A minibinder for a DUF1048 protein, swap by swap

The target was a DUF1048 domain-containing protein from Nocardioidaceae, with this sequence: MPKWREEKKRYKQYKARKAQLPASYGETIDAVERYALRFGPATGESVVAMLEELIEIIEKGQKDNVTVREIVGDDPVRFADELLKRYPTNPWAAKEQQRLADTVNHVARSEA

The starting design was a 70-residue minibinder: SERERRARLIRRLRRALRRYLRRHGLGGKTPEEVESIVAKMIPYLLVNGLEDPDDVTDDDIEEAIEEALA

Structure prediction before any mutation:
Amino acid sequence: MPKWREEKKRYKQYKARKAQLPASYGETIDAVERYALRFGPATGESVVAMLEELIEIIEKGQKDNVTVREIVGDDPVRFADELLKRYPTNPWAAKEQQRLADTVNHVARSEA
Amino acid sequence: SERERRARLIRRLRRALRRYLRRHGLGGKTPEEVESIVAKMIPYLLVNGLEDPDDVTDDDIEEAIEEALA
């Protein structure tokens, strides 16, 4: 299956999952989307993965009767920013981030 | 910059969405509602392989609008 067909299927499933949530949880997801997608992932894989993590967090909280406030915390911008950090905004940046991490890890092992 | 390209895409999507809403008699949406619809258009374009904003056509945008409103 081509990569973009799988991503399209996952996105469709994400939308169906969001529609099943109680209104307050769905509205919370929509608010995070409005913020995150302005700055966020520029590939199909990254955007779907980010949205899947978001809804997994919210679904778990809803299932456990955790309020929206408790799931997101007192700083919703920080919640969204921490989510965004886990999903690169472009492939080149992600590759350079990995190169930095690899280089420092190598140097650190040489110090031991 | 990618941030500039994303901002330009969002402005284009918003403008196209406002034209679409007017043309189809779907006025009366708040600015927040408009931004929510624009935000939903972005992942739709990306998962359909339109990762370069320069490849996005007006037909792609109309399709994304219709999907976001569905």
């Amino acid at each position: 299956m081509p990569k973009w067909r799988e991503e399209k299927k996952r996105y469709k499933q994400y939308k169906a999952r969001k529609a099943q949530l109680p209104a307050s949880y769905g509205e919370t997801i929509d608010a995070v989307e409005r913020y995150a997608l302005r700055f966020g992932p520029a590939t199909g894989e990254s955007v779907v993965a980010m949205l899947e993590e978001l809804i997994e967090i919210i679904e778990k909280g809803q299932k456990d009767n955790v309020t929206v406030r408790e799931i997101v915390g007192d700083d919703p911008v920080r919640f969204a920013d921490e989510l965004l950090k886990r999903y690169p905004t472009n492939p080149w940046a992600a590759k350079e981030q990995q190169r930095l991490a690899d280089t420092v890890n190598h140097v650190a092992r040489s110090e031991a | 910059s990618e941030r500039e390209r994303r901002a330009r895409l969002i402005r284009r999507l918003r403008r196209a969405l406002r034209r679409y809403l007017r043309r189809h008699g779907l006025g009366g949406k708040t600015p927040e509602e408009v931004e929510s619809i624009v935000a939903k258009m972005i992942p739709y374009l990306l998962v359909n392989g339109l990762e370069d904003p320069d490849d996005v056509t007006d037909d792609d945008i109309e399709e994304a609008i219709e999907e976001a409103l569905a």

The site was mostly helical. The target offered hydrophobic surface at Tyr11, Leu37, Val47 and Leu51, charged residues including Glu7, Lys8, Lys15, Asp30, Glu33 and Arg34, and a loop from Arg38 to Thr43. The binder laid its second helix across this surface, while its first helix reached toward the loop.

Every structure and outcome here was computed, and none was measured at the bench. In each round, swaps were made in the best binder so far, which we'll call the parent.

We began with Arg14→Gly/Val47→Trp, following which the target was predicted to be bound far worse than by the parent. The binder's Val47 had nestled against the target's Glu7, Lys8 and Tyr11, while Arg14 had sat near the like-charged target Arg38. The variant could not be placed reliably. Tryptophan may have been too bulky, or glycine may have loosened the first helix; the two effects couldn't be separated.

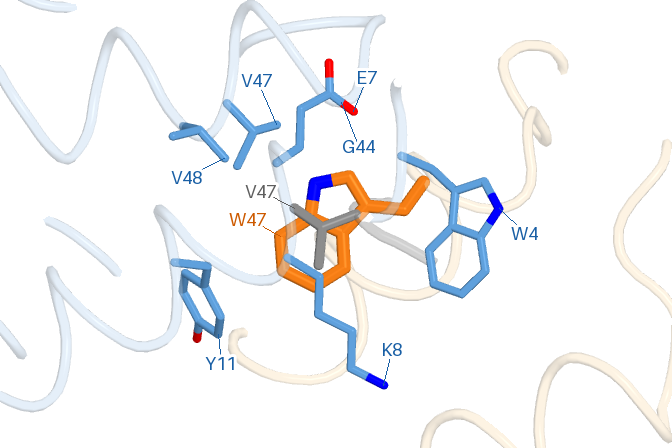
Val47→Trp near the target's Glu7, Lys8 and Tyr11, with the old side chain gray, the new one orange and target residues blue. Only one of the repeated predictions is pictured each time, with dashes for its possible hydrogen bonds; some don't hold up in repeat predictions, and the text doesn't count them.

Next came the mutant Arg14→Lys/Pro43→Thr/Val47→Ile/Glu51→Asp, whose predicted binding was diminished. Lysine kept the positive charge, and isoleucine extended its reach to the target's Val48. But threonine lost proline's contacts with the target's Leu37 and Leu51, and the shorter aspartate gave up a hydrogen bond to the backbone of target Gly44. Salt bridges to the target's Arg34 and Arg38 also vanished, so the blame could lie in several places.

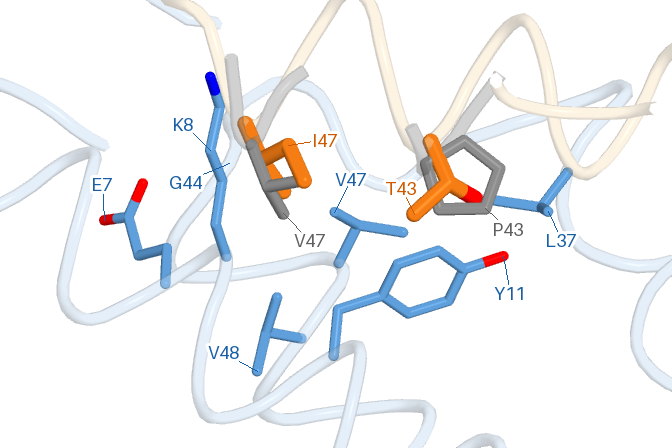
Val47→Ile and Pro43→Thr, with the target's Tyr11, Leu37, Val47 and Val48.

The Pro43→Ile variant's modelled grip on the target was tighter than before, and it became the parent. Sitting in the second helix, isoleucine met the target's Tyr11, Leu37 and Leu51, as proline had, and dropped the contact with target Val47. That alone didn't explain the gain. Plausibly, isoleucine suited this greasy patch while restoring a helical backbone hydrogen bond that proline cannot donate.

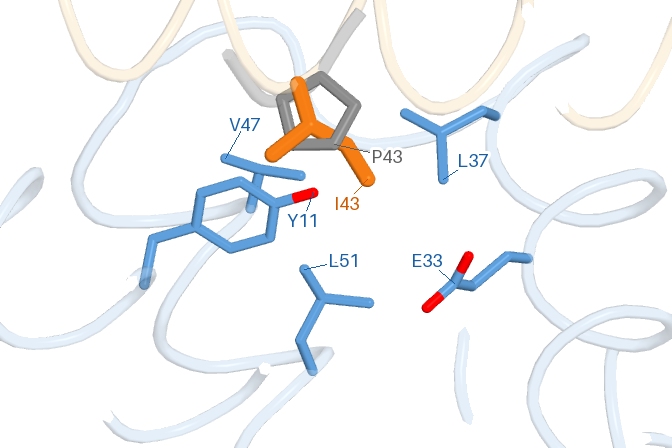
Pro43→Ile among the target's Tyr11, Leu37 and Leu51.

Arg3→His/Arg6→Lys/Leu46→Ile/Asn48→Lys was expected to weaken binding severely. The binder's Arg6 had hydrogen-bonded to the target backbone at Leu37 and Pro41, whereas lysine only grazed the loop. Lys48 lost asparagine's hydrogen bond to the target's Lys8, and the binder's Glu51 let go of target Thr43 and Gly44. Ile46 kept leucine's partners, and position 3 had little contact to lose. The missing hydrogen bonds were suspects, though no swap was tested alone.

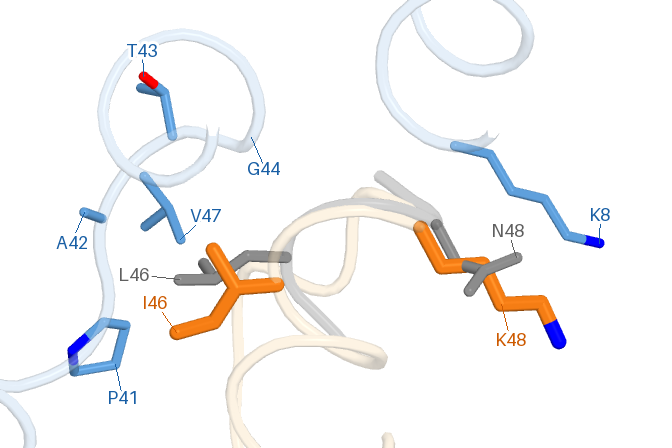
Leu46→Ile and Asn48→Lys, with the target's Lys8, Ala42, Thr43 and Val47.

Glu32→Thr/Val47→Ile seemed to enhance predicted affinity, and both swaps were carried forward. In this parent, Glu32 had only brushed the target's Arg34, and threonine now rested against it. Ile47 met the same target residues as valine had, Glu7, Lys8 and Tyr11, with an extra carbon. Either might have made the fit snugger.

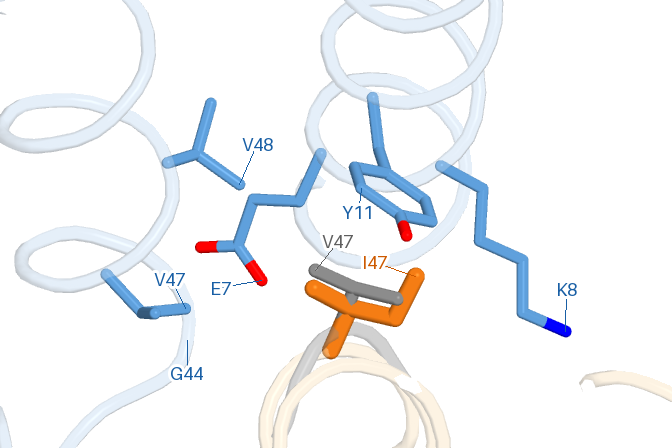
Val47→Ile beside the target's Glu7, Lys8 and Tyr11.

With Glu67→Asp in place, the target was predicted to be engaged about as well as by the parent, which we kept. Neither acid made a lasting target contact from this spot on the third helix, so shortening the side chain presumably mattered little.

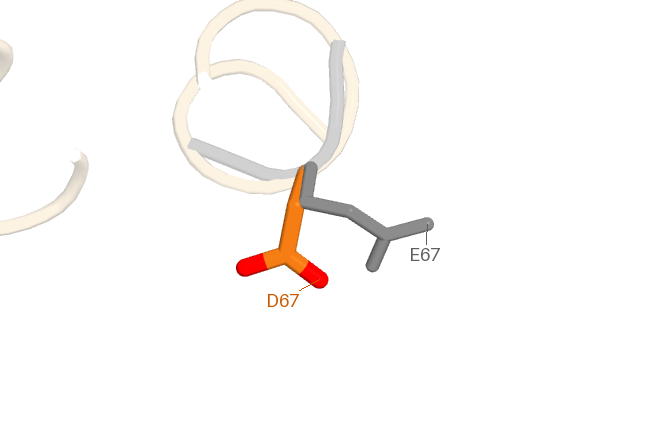
Glu67→Asp, with no target residue close enough to be drawn.

Following Ser36→Asp, the computed binding was again about level with that of the parent, which stayed. Serine, on the second helix, had hydrogen-bonded to the target's Arg34. Aspartate made a salt bridge there instead, but also brought its negative charge near the target's Asp30. Attraction and repulsion may have roughly cancelled.

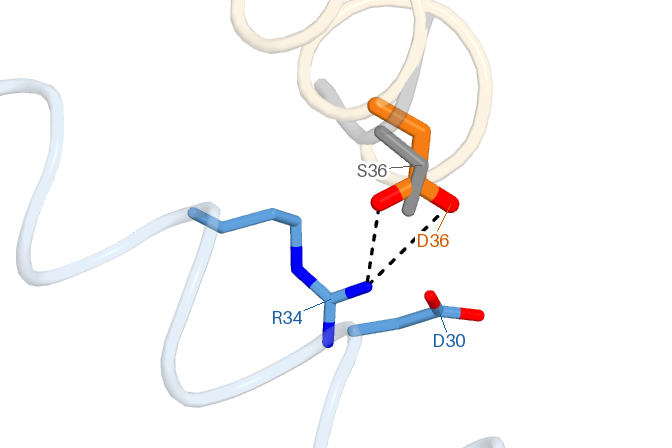
Ser36→Asp with the target's Asp30 and Arg34.

For the mutant Ala39→Trp, predicted binding was greatly diminished. Alanine had lain against the target's Leu37. Tryptophan spread over target Glu33, Ala36, Leu37, Val47 and Met50, and even hydrogen-bonded to Glu33. Meanwhile the binder's Arg6 lost the target's Gly40, and its Ile42 lost target Leu37. Perhaps the large ring forced its neighbours out of position. Touching more of the target was no guarantee of a better fit.

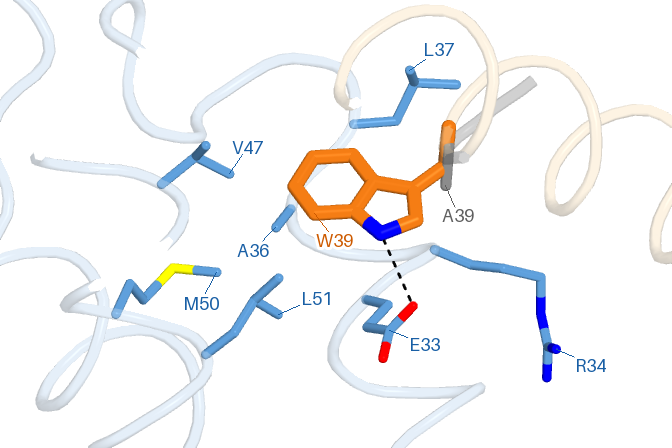
Ala39→Trp among the target's Glu33, Ala36, Leu37, Val47 and Met50.

The Leu46→Phe variant's modelled grip was far looser than before. From the second helix, leucine had fitted against the target's Ala42, Thr43 and Val47, where the loop runs into a helix. Phenylalanine lost Thr43, and the binder's Ala39 came off target Leu37. Both side chains are hydrophobic, so the likely trouble was shape, with a rigid, flat ring replacing a branched tip.

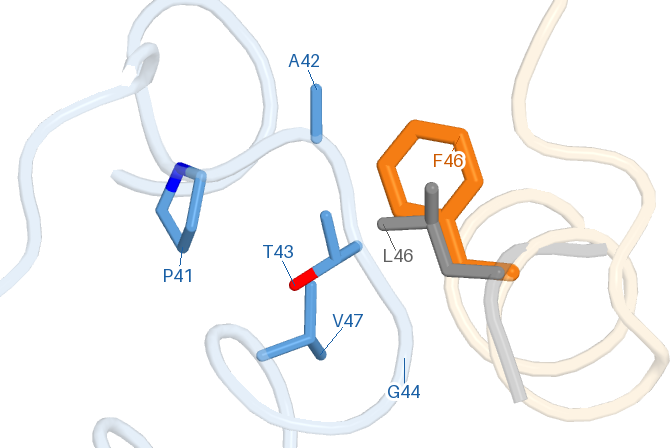
Leu46→Phe against the target's Ala42, Thr43 and Val47.

Arg3→Lys/Arg6→Ala/Ala39→Leu/Ile42→Tyr was expected to weaken binding drastically, and no trustworthy complex emerged. In the parent, Arg3 had leaned on the target's Phe39, and Arg6 had bonded to the target backbone at Leu37, Gly40 and Pro41, which alanine's side chain cannot do. Ala39 and Ile42 had both touched target Leu37, and both grew larger. Lost bonds, crowding or both could have been responsible.

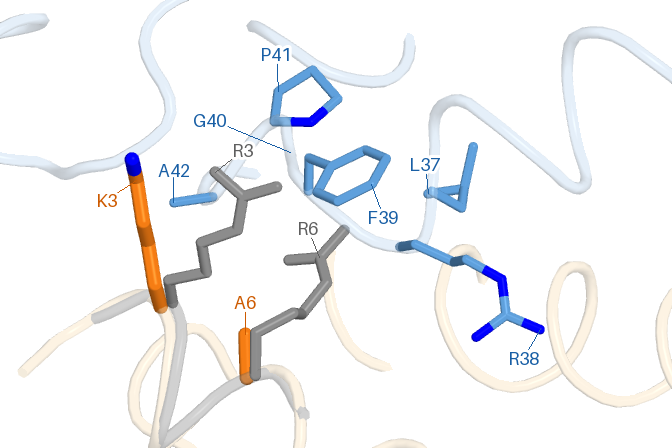
Arg6→Ala and Arg3→Lys, laid onto the parent's pose, by the target's Leu37 to Ala42.

Arg6→Glu/Glu35→Arg seemed to diminish predicted affinity sharply, again leaving no dependable pose. Arginine at 6 can donate hydrogen bonds to the target loop's carbonyl oxygens, while a charged glutamate cannot. The binder's Glu35 had formed a salt bridge with the target's Arg38, and an arginine there would face a like charge. Either reversal could have hurt.

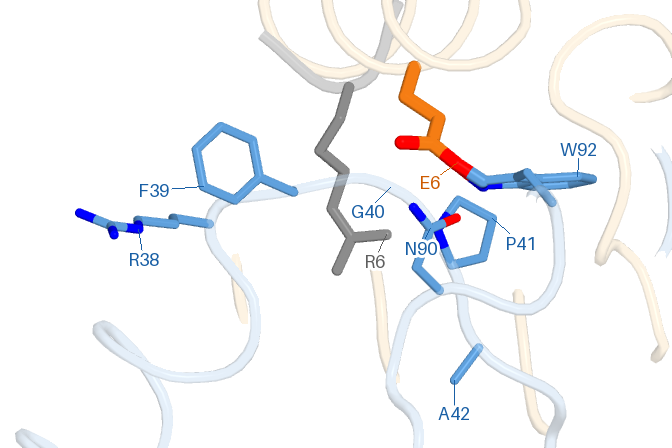
Arg6→Glu beside the target's Arg38, Phe39, Gly40 and Pro41.

With Glu35→Leu/Glu51→Tyr in place, the target was predicted to be engaged less well than by the parent. Leucine still lay against the target's Arg34 but could not pair with Arg38. Tyrosine, in a binder loop, still touched target Thr43 but lost the hydrogen bond to Gly44's backbone. Each swap thus kept the packing and shed a polar interaction, which may account for the decline.

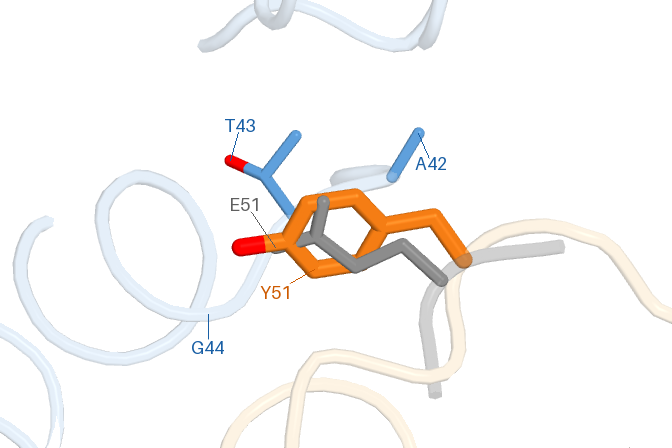
Glu51→Tyr near the target's Ala42, Thr43 and Gly44.

Following Leu46→Val, the target was predicted to be bound far worse than by the parent. The shorter valine retained the target's Thr43 and Val47 but missed Ala42, and the binder's Ala39 again left target Leu37. Valine is also less comfortable in a helix. Taken with phenylalanine, and the less clear-cut isoleucine variant, this suggested a position that needed leucine's particular length and branching.

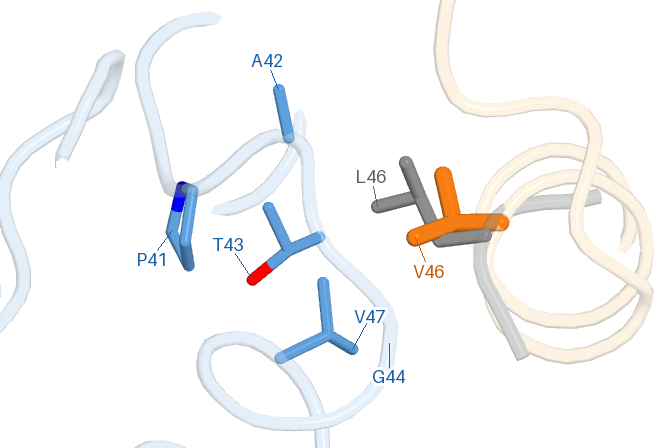
Leu46→Val with the target's Ala42, Thr43 and Val47.

The mutant Ile43→Glu/Glu51→Leu showed greatly diminished binding in the prediction, with no settled position on the target. Glutamate would put a charge where isoleucine had covered the target's Tyr11, Leu37 and Leu51, and burying a charge is costly. Leucine at 51 could not replace the side-chain hydrogen bond to target Gly44. Both were plausible causes.

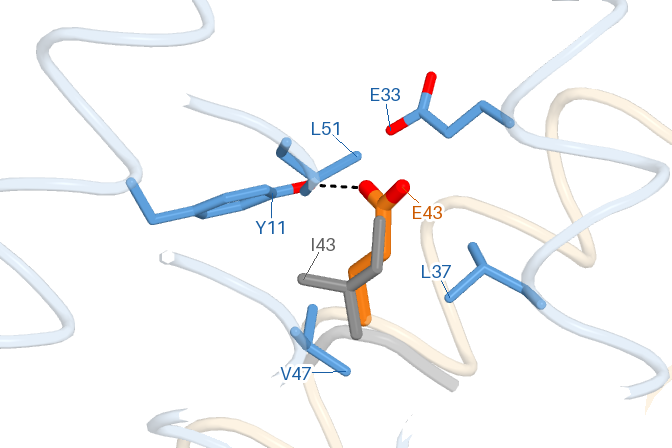
Ile43→Glu among the target's Tyr11, Glu33, Leu37 and Leu51.

The Thr32→Gln/Asn48→Lys variant's computed grip was looser than before. Glutamine rested on the target's Arg34, as threonine had. Lysine, however, lost asparagine's packing and hydrogen bond with the target's Lys8, possibly through charge repulsion. The binder's Glu51 also lost its bond to target Gly44, although the backbone of Leu46 picked one up. Lys48 had now appeared in two setbacks, but never alone.

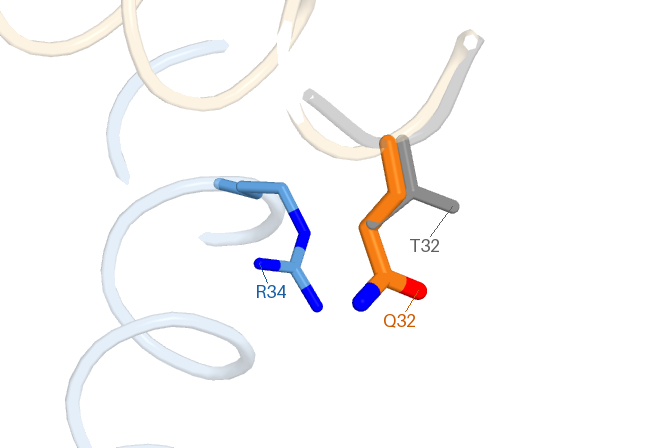
Thr32→Gln next to the target's Arg34.

Glu2→Tyr/Ile47→Ala/Glu67→Ser/Ala70→Ser was expected to improve binding, and the whole set passed into the new parent. Glu2 had hardly reached the target, whereas tyrosine settled against its Ala42 and Pro91, nonpolar surfaces that suit a ring. Ser67 hydrogen-bonded to the target's Lys15, where glutamate had been idle, and Ser70 just skimmed that lysine. Ala47 gave up target Glu7 and Lys8 but kept Tyr11. The new contacts at both ends of the binder may have helped, but no single swap could claim the credit.

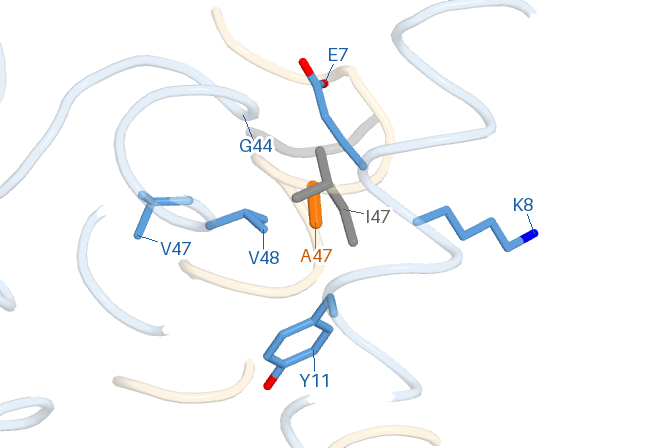
Ile47→Ala beside the target's Glu7, Lys8 and Tyr11.

Ala47→Ser seemed to diminish predicted affinity steeply. Alanine's methyl group had pressed against the target's Tyr11. Serine lost that contact, leaving a backbone-to-backbone hydrogen bond with target Lys8. Since valine, isoleucine and alanine had all been accommodated, the likely problem was a polar hydroxyl in a spot that preferred hydrocarbon.

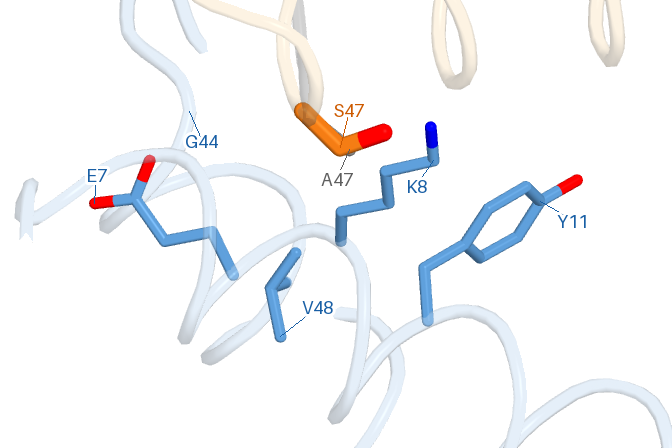
Ala47→Ser near the target's Lys8 and Tyr11.

With Arg6→Glu/Ala47→Asn in place, the target was predicted to be engaged far worse than by the parent, and no credible arrangement was found. Arg6 had been bonding to the target backbone at Ala36, Leu37, Arg38 and Pro41, and glutamate could not take over. Asparagine would again put a polar group beside target Tyr11. Both echoed earlier setbacks, and their shares remained unknown.

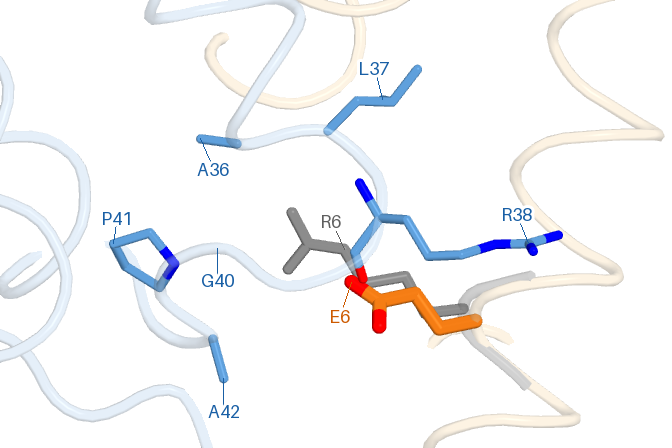
Arg6→Glu, laid onto the parent's pose, with the target's Ala36, Leu37, Arg38 and Pro41.

The best design overall therefore differed from the start by Glu2→Tyr/Glu32→Thr/Pro43→Ile/Val47→Ala/Glu67→Ser/Ala70→Ser. It had a confidently modelled interface and was predicted to bind far better than the starting design. Its sequence was: SYRERRARLIRRLRRALRRYLRRHGLGGKTPTEVESIVAKMIIYLLANGLEDPDDVTDDDIEEAIESALS

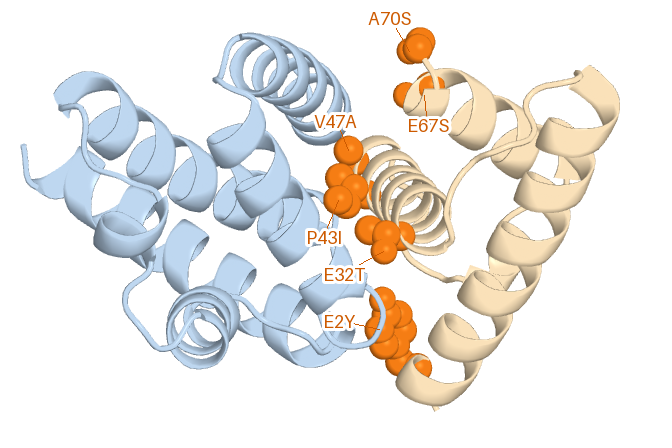
The whole final complex, with the target pale blue, the binder pale orange and side chains that differ from the start as orange spheres.

So what did this target want from a binder? At the centre, the predictions favored a closely fitted hydrophobic face on the second helix: isoleucine at 43 against the target's Tyr11 and Leu51, leucine at 46 against its Thr43 and Val47, a small residue at 39, and a modest nonpolar side chain at 47 against its Tyr11.

Around that core, they favored arginine at 6 to hold the target's backbone, asparagine at 48 beside its Lys8, glutamate at 51 bonding to its Gly44, and Thr32, Glu35 and Ser36 along its Arg34. The binder's Tyr2 and Ser67 extended the interface. Apart from position 36, where aspartate did about as well, this outer evidence came from combined swaps and was less certain.

The clearest things to avoid, by these predictions, were tryptophan at 39, phenylalanine or valine at 46, and serine at 47. Every variant that replaced the binder's Arg6, or put a polar residue at 43, also fared worse, though always alongside other swaps.